# Side-chain replacements in a minibinder against an SRPBCC family protein

The target was an SRPBCC family protein from Bacteroidota.

Target sequence: MTIIKSNRESIGAPAEAIFNLLADYRNFNELLPEQVTNWKVSGDACSFTIKGMADISLKISQRLPNTQVIYSSLNASPFSFELVFNIEANSLSSFITCEFRGDLNPMLQMLAKAPLQNFVNMILDRLKFHFES

Starting minibinder sequence: SEKIEEFARELTRDVVIASRQLAAELKDVEDKLAAVRAGDGDGDGDMTEEELEEARDDLIEQYRQMPPVAQLAVALFLITRNQ

Backbone model:
Amino acid sequence: MTIIKSNRESIGAPAEAIFNLLADYRNFNELLPEQVTNWKVSGDACSFTIKGMADISLKISQRLPNTQVIYSSLNASPFSFELVFNIEANSLSSFITCEFRGDLNPMLQMLAKAPLQNFVNMILDRLKFHFES
Amino acid sequence: SEKIEEFARELTRDVVIASRQLAAELKDVEDKLAAVRAGDGDGDGDMTEEELEEARDDLIEQYRQMPPVAQLAVALFLITRNQ
């Protein structure tokens, strides 16, 4: 199990507001870059295409009120992974981290660490932009 | 959003094609290395373990020189092909 962590981001919103946005999978599209196409919501899952690269489907597998939301890949995805959002209240703001968790072979662990870390940091930057713009 | 807009501009069709090709080459070399290390190293493609390791290192260096968006694309192609 490989764990790739984002930076710890400070967002000027209460933990409950951030949790409520993350805990509704229909909002996940707001956290994705514009290259994502074919966004769909079906049943209890969302799916999308990263242009020319991969079709990904996600379902929320854990909701811990105001502290954690976990998105897990579905069987239709080409590989198994999770995105773990941790929320820590800090007065009127919150600290947030996002972790990619997946089984990567040793070469992939070496090669994928930096780009996946950039990806989870981008997700947090979009989350911050949502609340602070 | 500035970081996201820059990411979108850099991900062109040529970048995706180059990333897919590098991922395929990396997978091929890794598969050949695994075969040689398992003791199957007689005469099929005629590269020694040392030559395959050098080829892999050259491909990794090419990867390291790619822009971040291309590196993500290579990683995603490798992940989806290693299922």

All structures and binding effects described here were computed, and would need experiments to confirm them.

## Trial 1: Y63F+Q71R

Change: Y63F+Q71R. The binder's predicted hold on the target was looser than that of the starting design, which remained the current lead.

On the binder, Y63 in helix 3 had rested against target L111 and hydrogen-bonded to its backbone, while Q71 in helix 4 lay against target P115. Phenylalanine lacks the hydroxyl for that bond, and arginine brings a charge to a nonpolar ring. Either could have hurt, but the variant could not be placed reliably on the target, so its contacts were unknown.

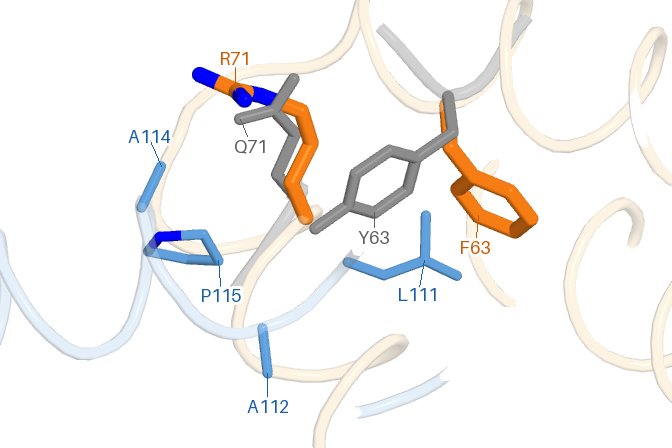
Y63F+Q71R laid onto the earlier pose, with old side chains in gray, new ones in orange, and target L111, A112, A114 and P115 in blue. Throughout, dashed lines are the polar contacts of just the one model drawn; a bond that most other predictions lack is treated as absent in the text.

## Trial 2: V16E+L72N

Predicted affinity after V16E+L72N was sharply reduced, and the pair was dropped.

Binder V16 in helix 2 had touched target G52, and binder L72 in helix 4 had covered target P115. Both replacements put polar groups where hydrophobic ones had been, and burying such groups without partners is usually costly. This remained an inference, since no dependable pose emerged and neither replacement was tested alone.

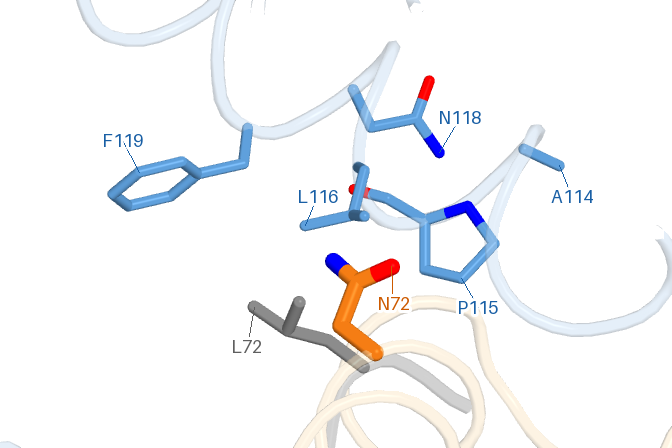
L72N laid onto the earlier pose, near target P115, L116 and F119.

## Trial 3: K3M

What K3M did, basically, was leave predicted binding as it was. The current lead kept its lysine.

Binder K3 in helix 1 had only grazed target D125. Methionine lay against target N121 and M122 instead, perhaps trading a faint charge attraction for a similarly modest nonpolar contact.

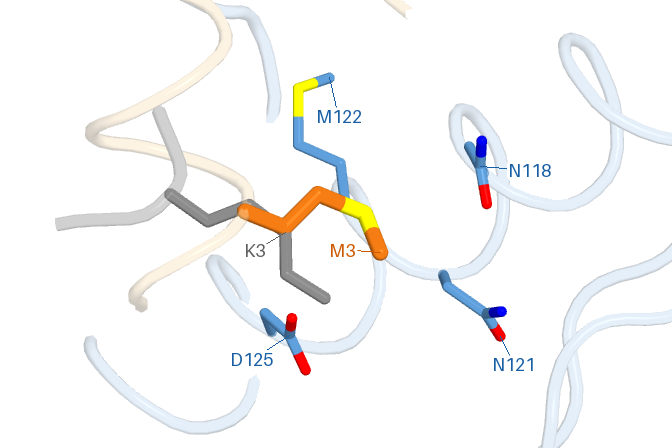
K3M beside target N121, M122 and D125.

## Trial 4: L26Y+L78M

Computed against the current lead, L26Y+L78M was strongly negative for binding and was not kept.

Binder L26 in helix 2 had brushed target M107 and L111, and binder L78 in helix 4 had sat against target M107 and L108. Tyrosine might have crowded this hydrophobic patch, or flexible methionine might have fitted it less snugly than leucine. With the variant's position on the target uncertain, the cause stayed open.

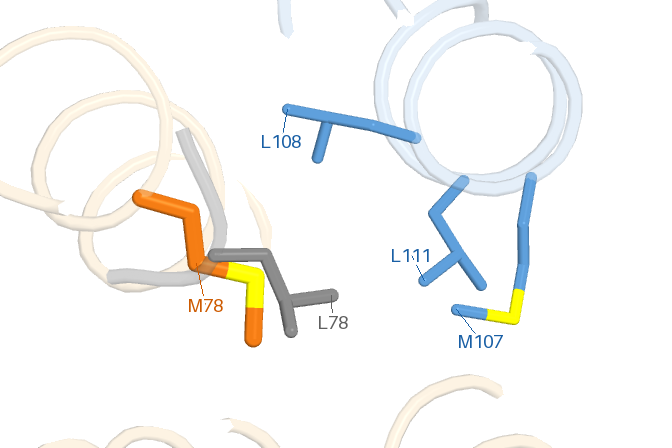
L78M with target M107, L108 and L111.

## Trial 5: S1K+L72W

Looking at S1K+L72W, the predicted binding verdict was neutral, so the current lead stood.

At the binder's N-terminus, S1 had made no lasting contact, and lysine only skimmed target F129. Tryptophan at 72 kept leucine's contact with target P115 and also reached target I50 and M53. Nearby, binder A75, I79 and R81 gained contacts with target P115, L116 and P78, respectively. However, binder Q71 lost target P115, A73 lost target M53, and I79 lost target L104. The large ring seemed to redistribute contacts without a net benefit.

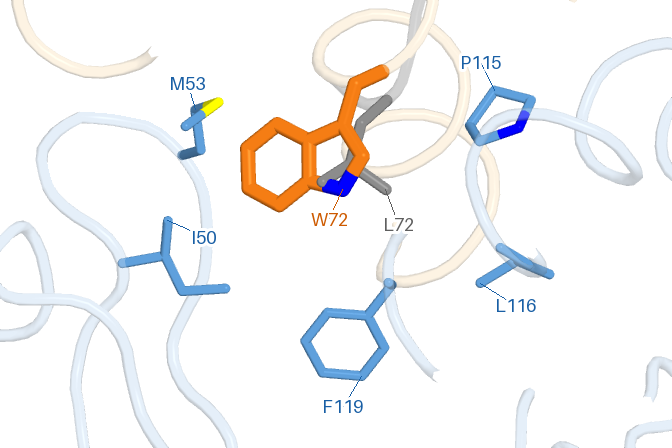
L72W among target I50, M53, P115, L116 and F119.

## Trial 6: T80M

Change: T80M. The modelled hold on the target was tighter, and this variant became the current lead.

Binder T80, late in helix 4, had touched only target P78. Methionine kept that contact and extended to target A54 and F79. Its longer, nonpolar side chain probably covered hydrophobic surface that the short, partly polar threonine could not reach.

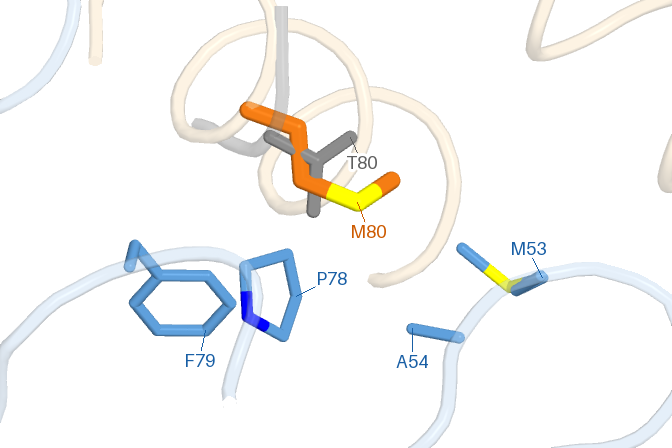
T80M next to target A54, P78 and F79.

## Trial 7: E30R

Predicted affinity after E30R was greatly reduced, so glutamate stayed.

Binder E30 in helix 2 had leaned on target M107, and arginine did the same. Elsewhere, binder M80 lost its contact with target F79. The reversed charge or extra length may have unsettled the fit, but the contacts did little to explain so large a drop.

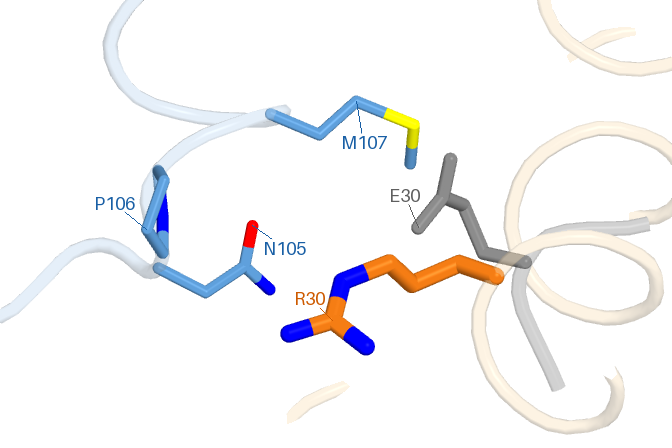
E30R near target N105, P106 and M107.

## Trial 8: F7H+A75R

What F7H+A75R did was reduce predicted binding severely. Neither replacement was carried forward.

Binder F7 in helix 1 had lain against target P33 and Q35, and binder A75 in helix 4 had met target A112. Histidine is more polar than phenylalanine, while a long, charged arginine is hard to fit where two alanines meet. Crowding there was plausible, though the variant gave no trustworthy pose and the two effects could not be separated.

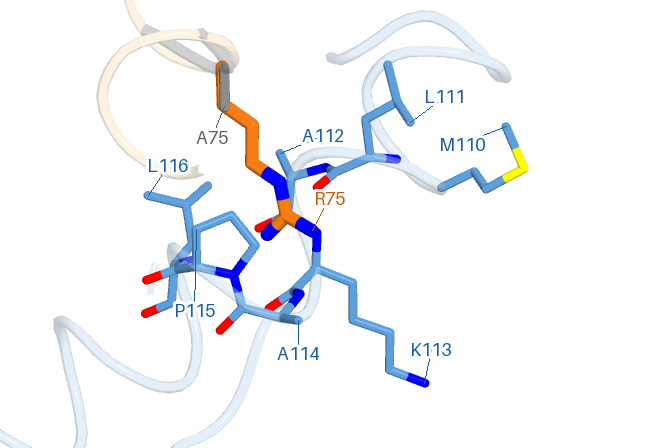
A75R laid onto the earlier pose, beside target L111, A112 and P115.

## Trial 9: L72F

Computed against the current lead, L72F was positive for binding. It joined T80M in the new lead.

Like leucine, phenylalanine at binder position 72 touched target P115, but it also reached target F119. Binder L11 gained contact with target M53, while binder Q71 left target P115 and binder A8 lost its backbone hydrogen bond to target Q35. A flat aromatic ring probably suited this proline and phenylalanine surface. Size alone seemed insufficient, since tryptophan, tried alongside S1K on an earlier lead, had brought no gain.

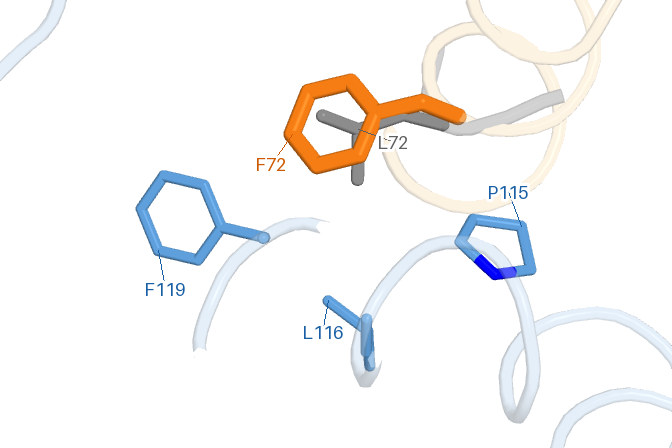
L72F with target P115, L116 and F119.

## Trial 10: I4Y+L26I

Looking at I4Y+L26I, the computed verdict on binding was neutral, and the pair was set aside.

Binder I4 in helix 1 had been in faint contact with target R126. Tyrosine settled against target M122 and R126 and hydrogen-bonded to the M122 backbone. At binder position 26, isoleucine met target M107 more fully, where leucine had brushed M107 and L111. The added contacts may have been offset by the cost of taking tyrosine's hydroxyl out of water.

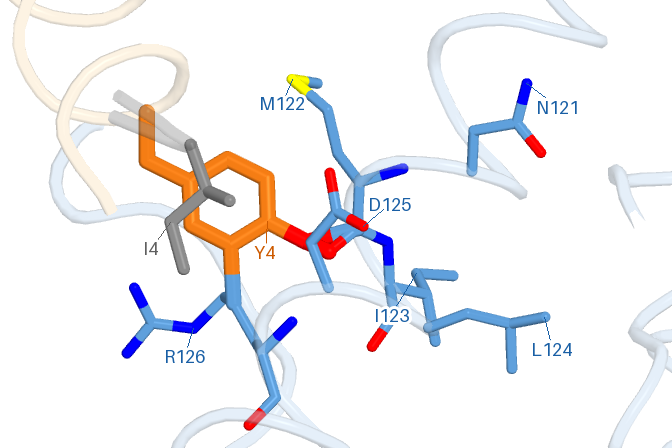
I4Y beside target M122, D125 and R126.

## Trial 11: A8F+I79L

Change: A8F+I79L. The predicted hold on the target was tighter, and both replacements entered the current lead.

Binder A8 in helix 1 had scarcely reached target Q35, whereas phenylalanine spanned target P33, Q35 and F119. Binder K3 also gained a salt bridge with target D125, and binder I4 gained contacts with target P33 and M122. In helix 4, leucine at 79 kept isoleucine's partners, target F79, L104 and L108. The ring may have seated helix 1 more firmly, and leucine generally suits a helix better than isoleucine, but the credit belonged to the pair.

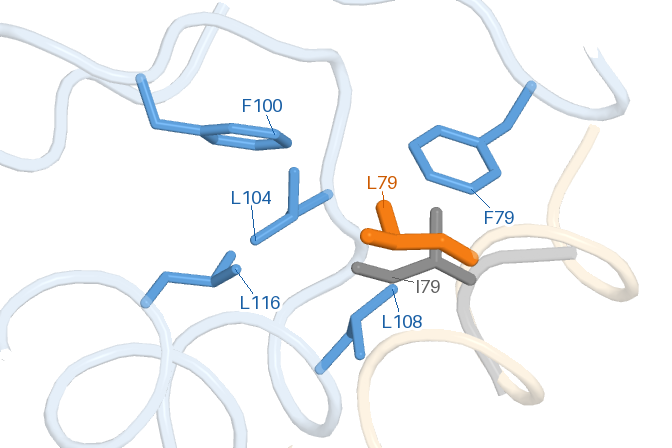
I79L among target F79, F100, L104, L108 and L116.

## Trial 12: A73L

Modelled affinity after A73L was much reduced, and alanine was retained.

Binder A73 in helix 4 had touched target M53, as did leucine. Binder I4, Q71 and L79 gained contacts with target R126, P115 and F100, respectively, but binder E5 lost its contacts with target P33 and E34, including a hydrogen bond to the E34 backbone. Such distant changes suggested that extra bulk against M53 had shifted the binder.

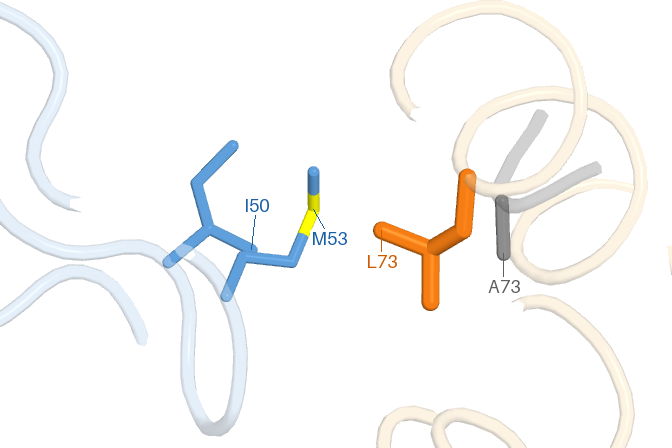
A73L beside target I50 and M53.

## Trial 13: L11D

What L11D did was weaken predicted binding, leaving the current lead in place.

Binder L11, in the loop after helix 1, had rested on target M53. Aspartate found no stable partner. Binder K3 also lost its salt bridge with target D125, and binder E5 lost its contact with target P33 and its hydrogen bond to the target E34 backbone. The leucine probably both covered M53 and steadied helix 1, tasks for which a short, charged side chain is poorly suited.

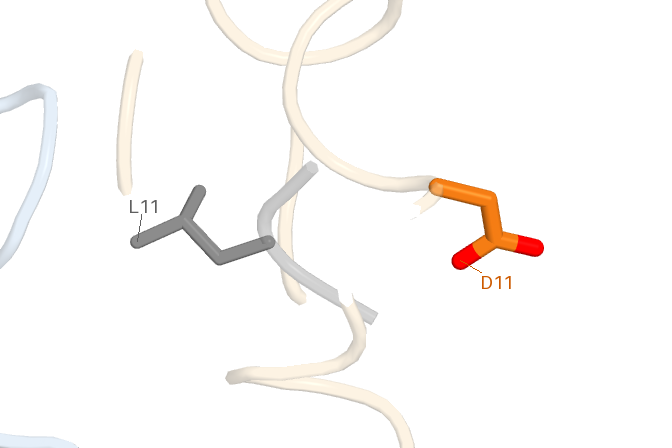
L11D with the old binder laid onto the new pose and no target residue close enough to be drawn.

## Trial 14: L79V

Computed against the current lead, L79V was negative for binding, so leucine stayed.

Valine at binder position 79 touched the same target residues as leucine: F79, L104 and L108. Binder Q83 gained contact with target F79, and binder E5 lost a backbone hydrogen bond to target Q35. Being shorter than leucine or isoleucine, valine probably filled the hydrophobic pocket less completely, even with the same neighbors.

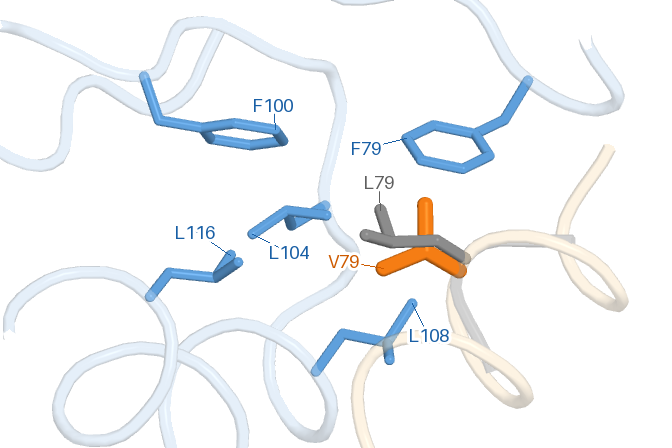
L79V among target F79, L104 and L108.

## Trial 15: E30N

Looking at E30N, the predicted binding verdict was neutral, and the current lead was unchanged.

Asparagine at binder position 30 kept glutamate's contact with target M107. The negative charge therefore appeared dispensable, suggesting that the earlier penalty for arginine came from its length or positive charge.

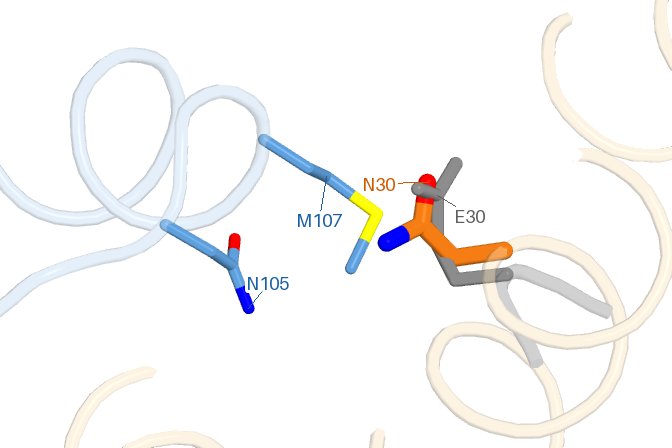
E30N near target N105 and M107.

## Trial 16: A73Y+L76F

Change: A73Y+L76F. The computed hold on the target was far looser, and both replacements were discarded.

In binder helix 4, tyrosine at 73 gave up alanine's contact with target M53 and hydrogen-bonded to the target K51 backbone. Phenylalanine at 76 kept leucine's contacts with target M53 and F79 and added I50 and L116. Binder I60 gained target M110, but helix 1 lost the K3 salt bridge to target D125, along with E5's links to target P33 and the E34 backbone. As with A73L, overfilling near M53 was a plausible cause, although the share of L76F was unknown.

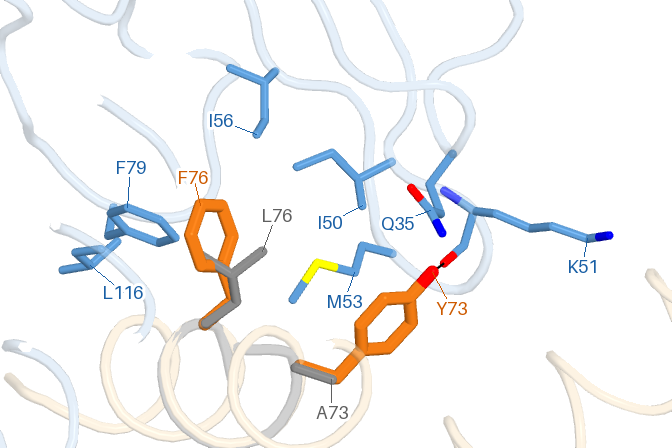
A73Y+L76F with target I50, K51, M53, F79 and L116.

## Trial 17: R9T

Predicted affinity after R9T was essentially unchanged, and the replacement was not adopted.

Binder R9 in helix 1 had only glanced off target Q35, whereas threonine formed a hydrogen bond with it. Such a bond often adds little when both partners could bond to water instead, which may have been the case here.

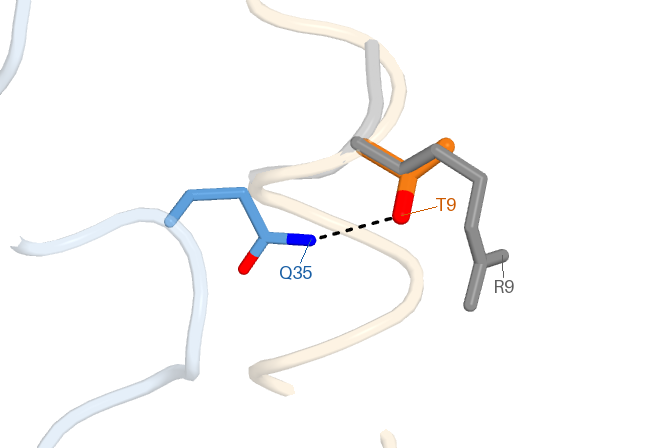
R9T beside target Q35.

## Trial 18: R64L

What R64L did was leave expected binding about where it was, so the current lead kept arginine.

Binder R64 in helix 3 had made marginal contact with target M110, and leucine made no persistent contact at all. The position probably lay too far out for added hydrophobicity to help.

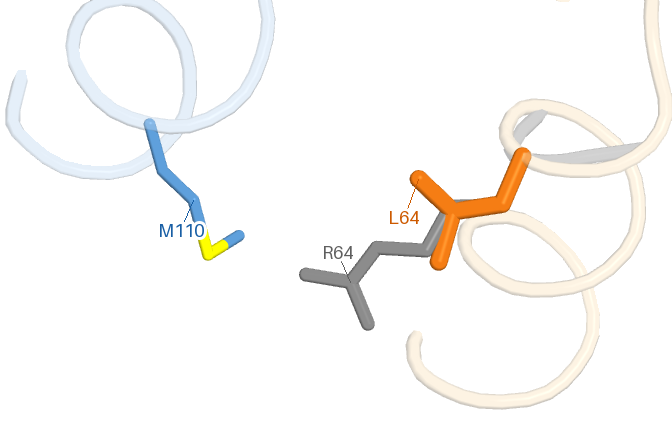
R64L near target M110.

## Trial 19: F7L+L78W

Computed against the current lead, F7L+L78W was heavily negative for binding and was dropped.

Binder F7 had by then been resting on target M122, and leucine lost that contact. Tryptophan at 78 kept target M107 and L108 and added L111, while binder R56 and Q83 gained target M107 and F79, respectively. Meanwhile, binder K3 lost its salt bridge to target D125, and binder I4 and E5 both left target P33. Helix 1 apparently loosened, whether through losing its ring at 7, being displaced by bulk at 78, or both.

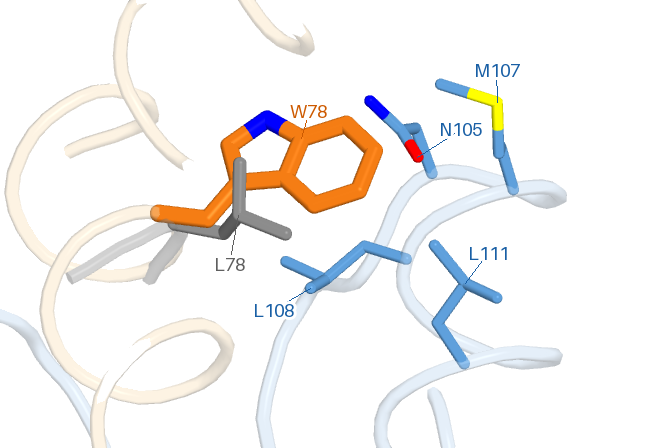
L78W among target M107, L108 and L111.

## What the target wants from a binder

The best design carried A8F+L72F+I79L+T80M and was predicted to bind far better than the start, with a confidently modelled interface.

Final minibinder sequence: SEKIEEFFRELTRDVVIASRQLAAELKDVEDKLAAVRAGDGDGDGDMTEEELEEARDDLIEQYRQMPPVAQFAVALFLLMRNQ

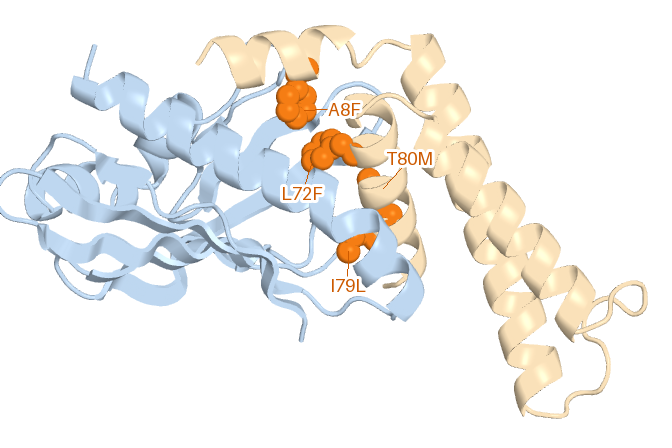
The final complex, with the target in pale blue, the binder in pale orange and the side chains that differ from the start as orange spheres.

The predictions favored a closely fitted hydrophobic face on binder helix 4. This meant phenylalanine at 72 against target P115, L116 and F119, methionine at 80 against target A54, P78 and F79, and leucine rather than valine at 79 against target F79, L104 and L108. They also favored a small alanine at 73, facing target M53. Binder A75, L76 and L78 were best left alone, though each was changed only as part of a pair.

Around that face, the favored design placed binder F8 across target P33, Q35 and F119, binder F7 on target M122, and hydrophobic binder L11 and V16 on target M53. Its polar links included salt bridges from binder K3 and E5 to target D125 and R126, and hydrogen bonds from binder R20 and Y63 to the backbones of target G52 and L111. Their individual worth was not established.

The predictions argued against bulk at binder position 73, aspartate at 11 and arginine at 30, and, less directly, against polar or charged replacements at 7, 16, 72 and 75. The replacements tried at 3, 9 and 64 made little difference. Extra contacts were not enough in themselves: the modelled gains came with nonpolar side chains that suited the available space and kept helices 1 and 4 seated together on the target.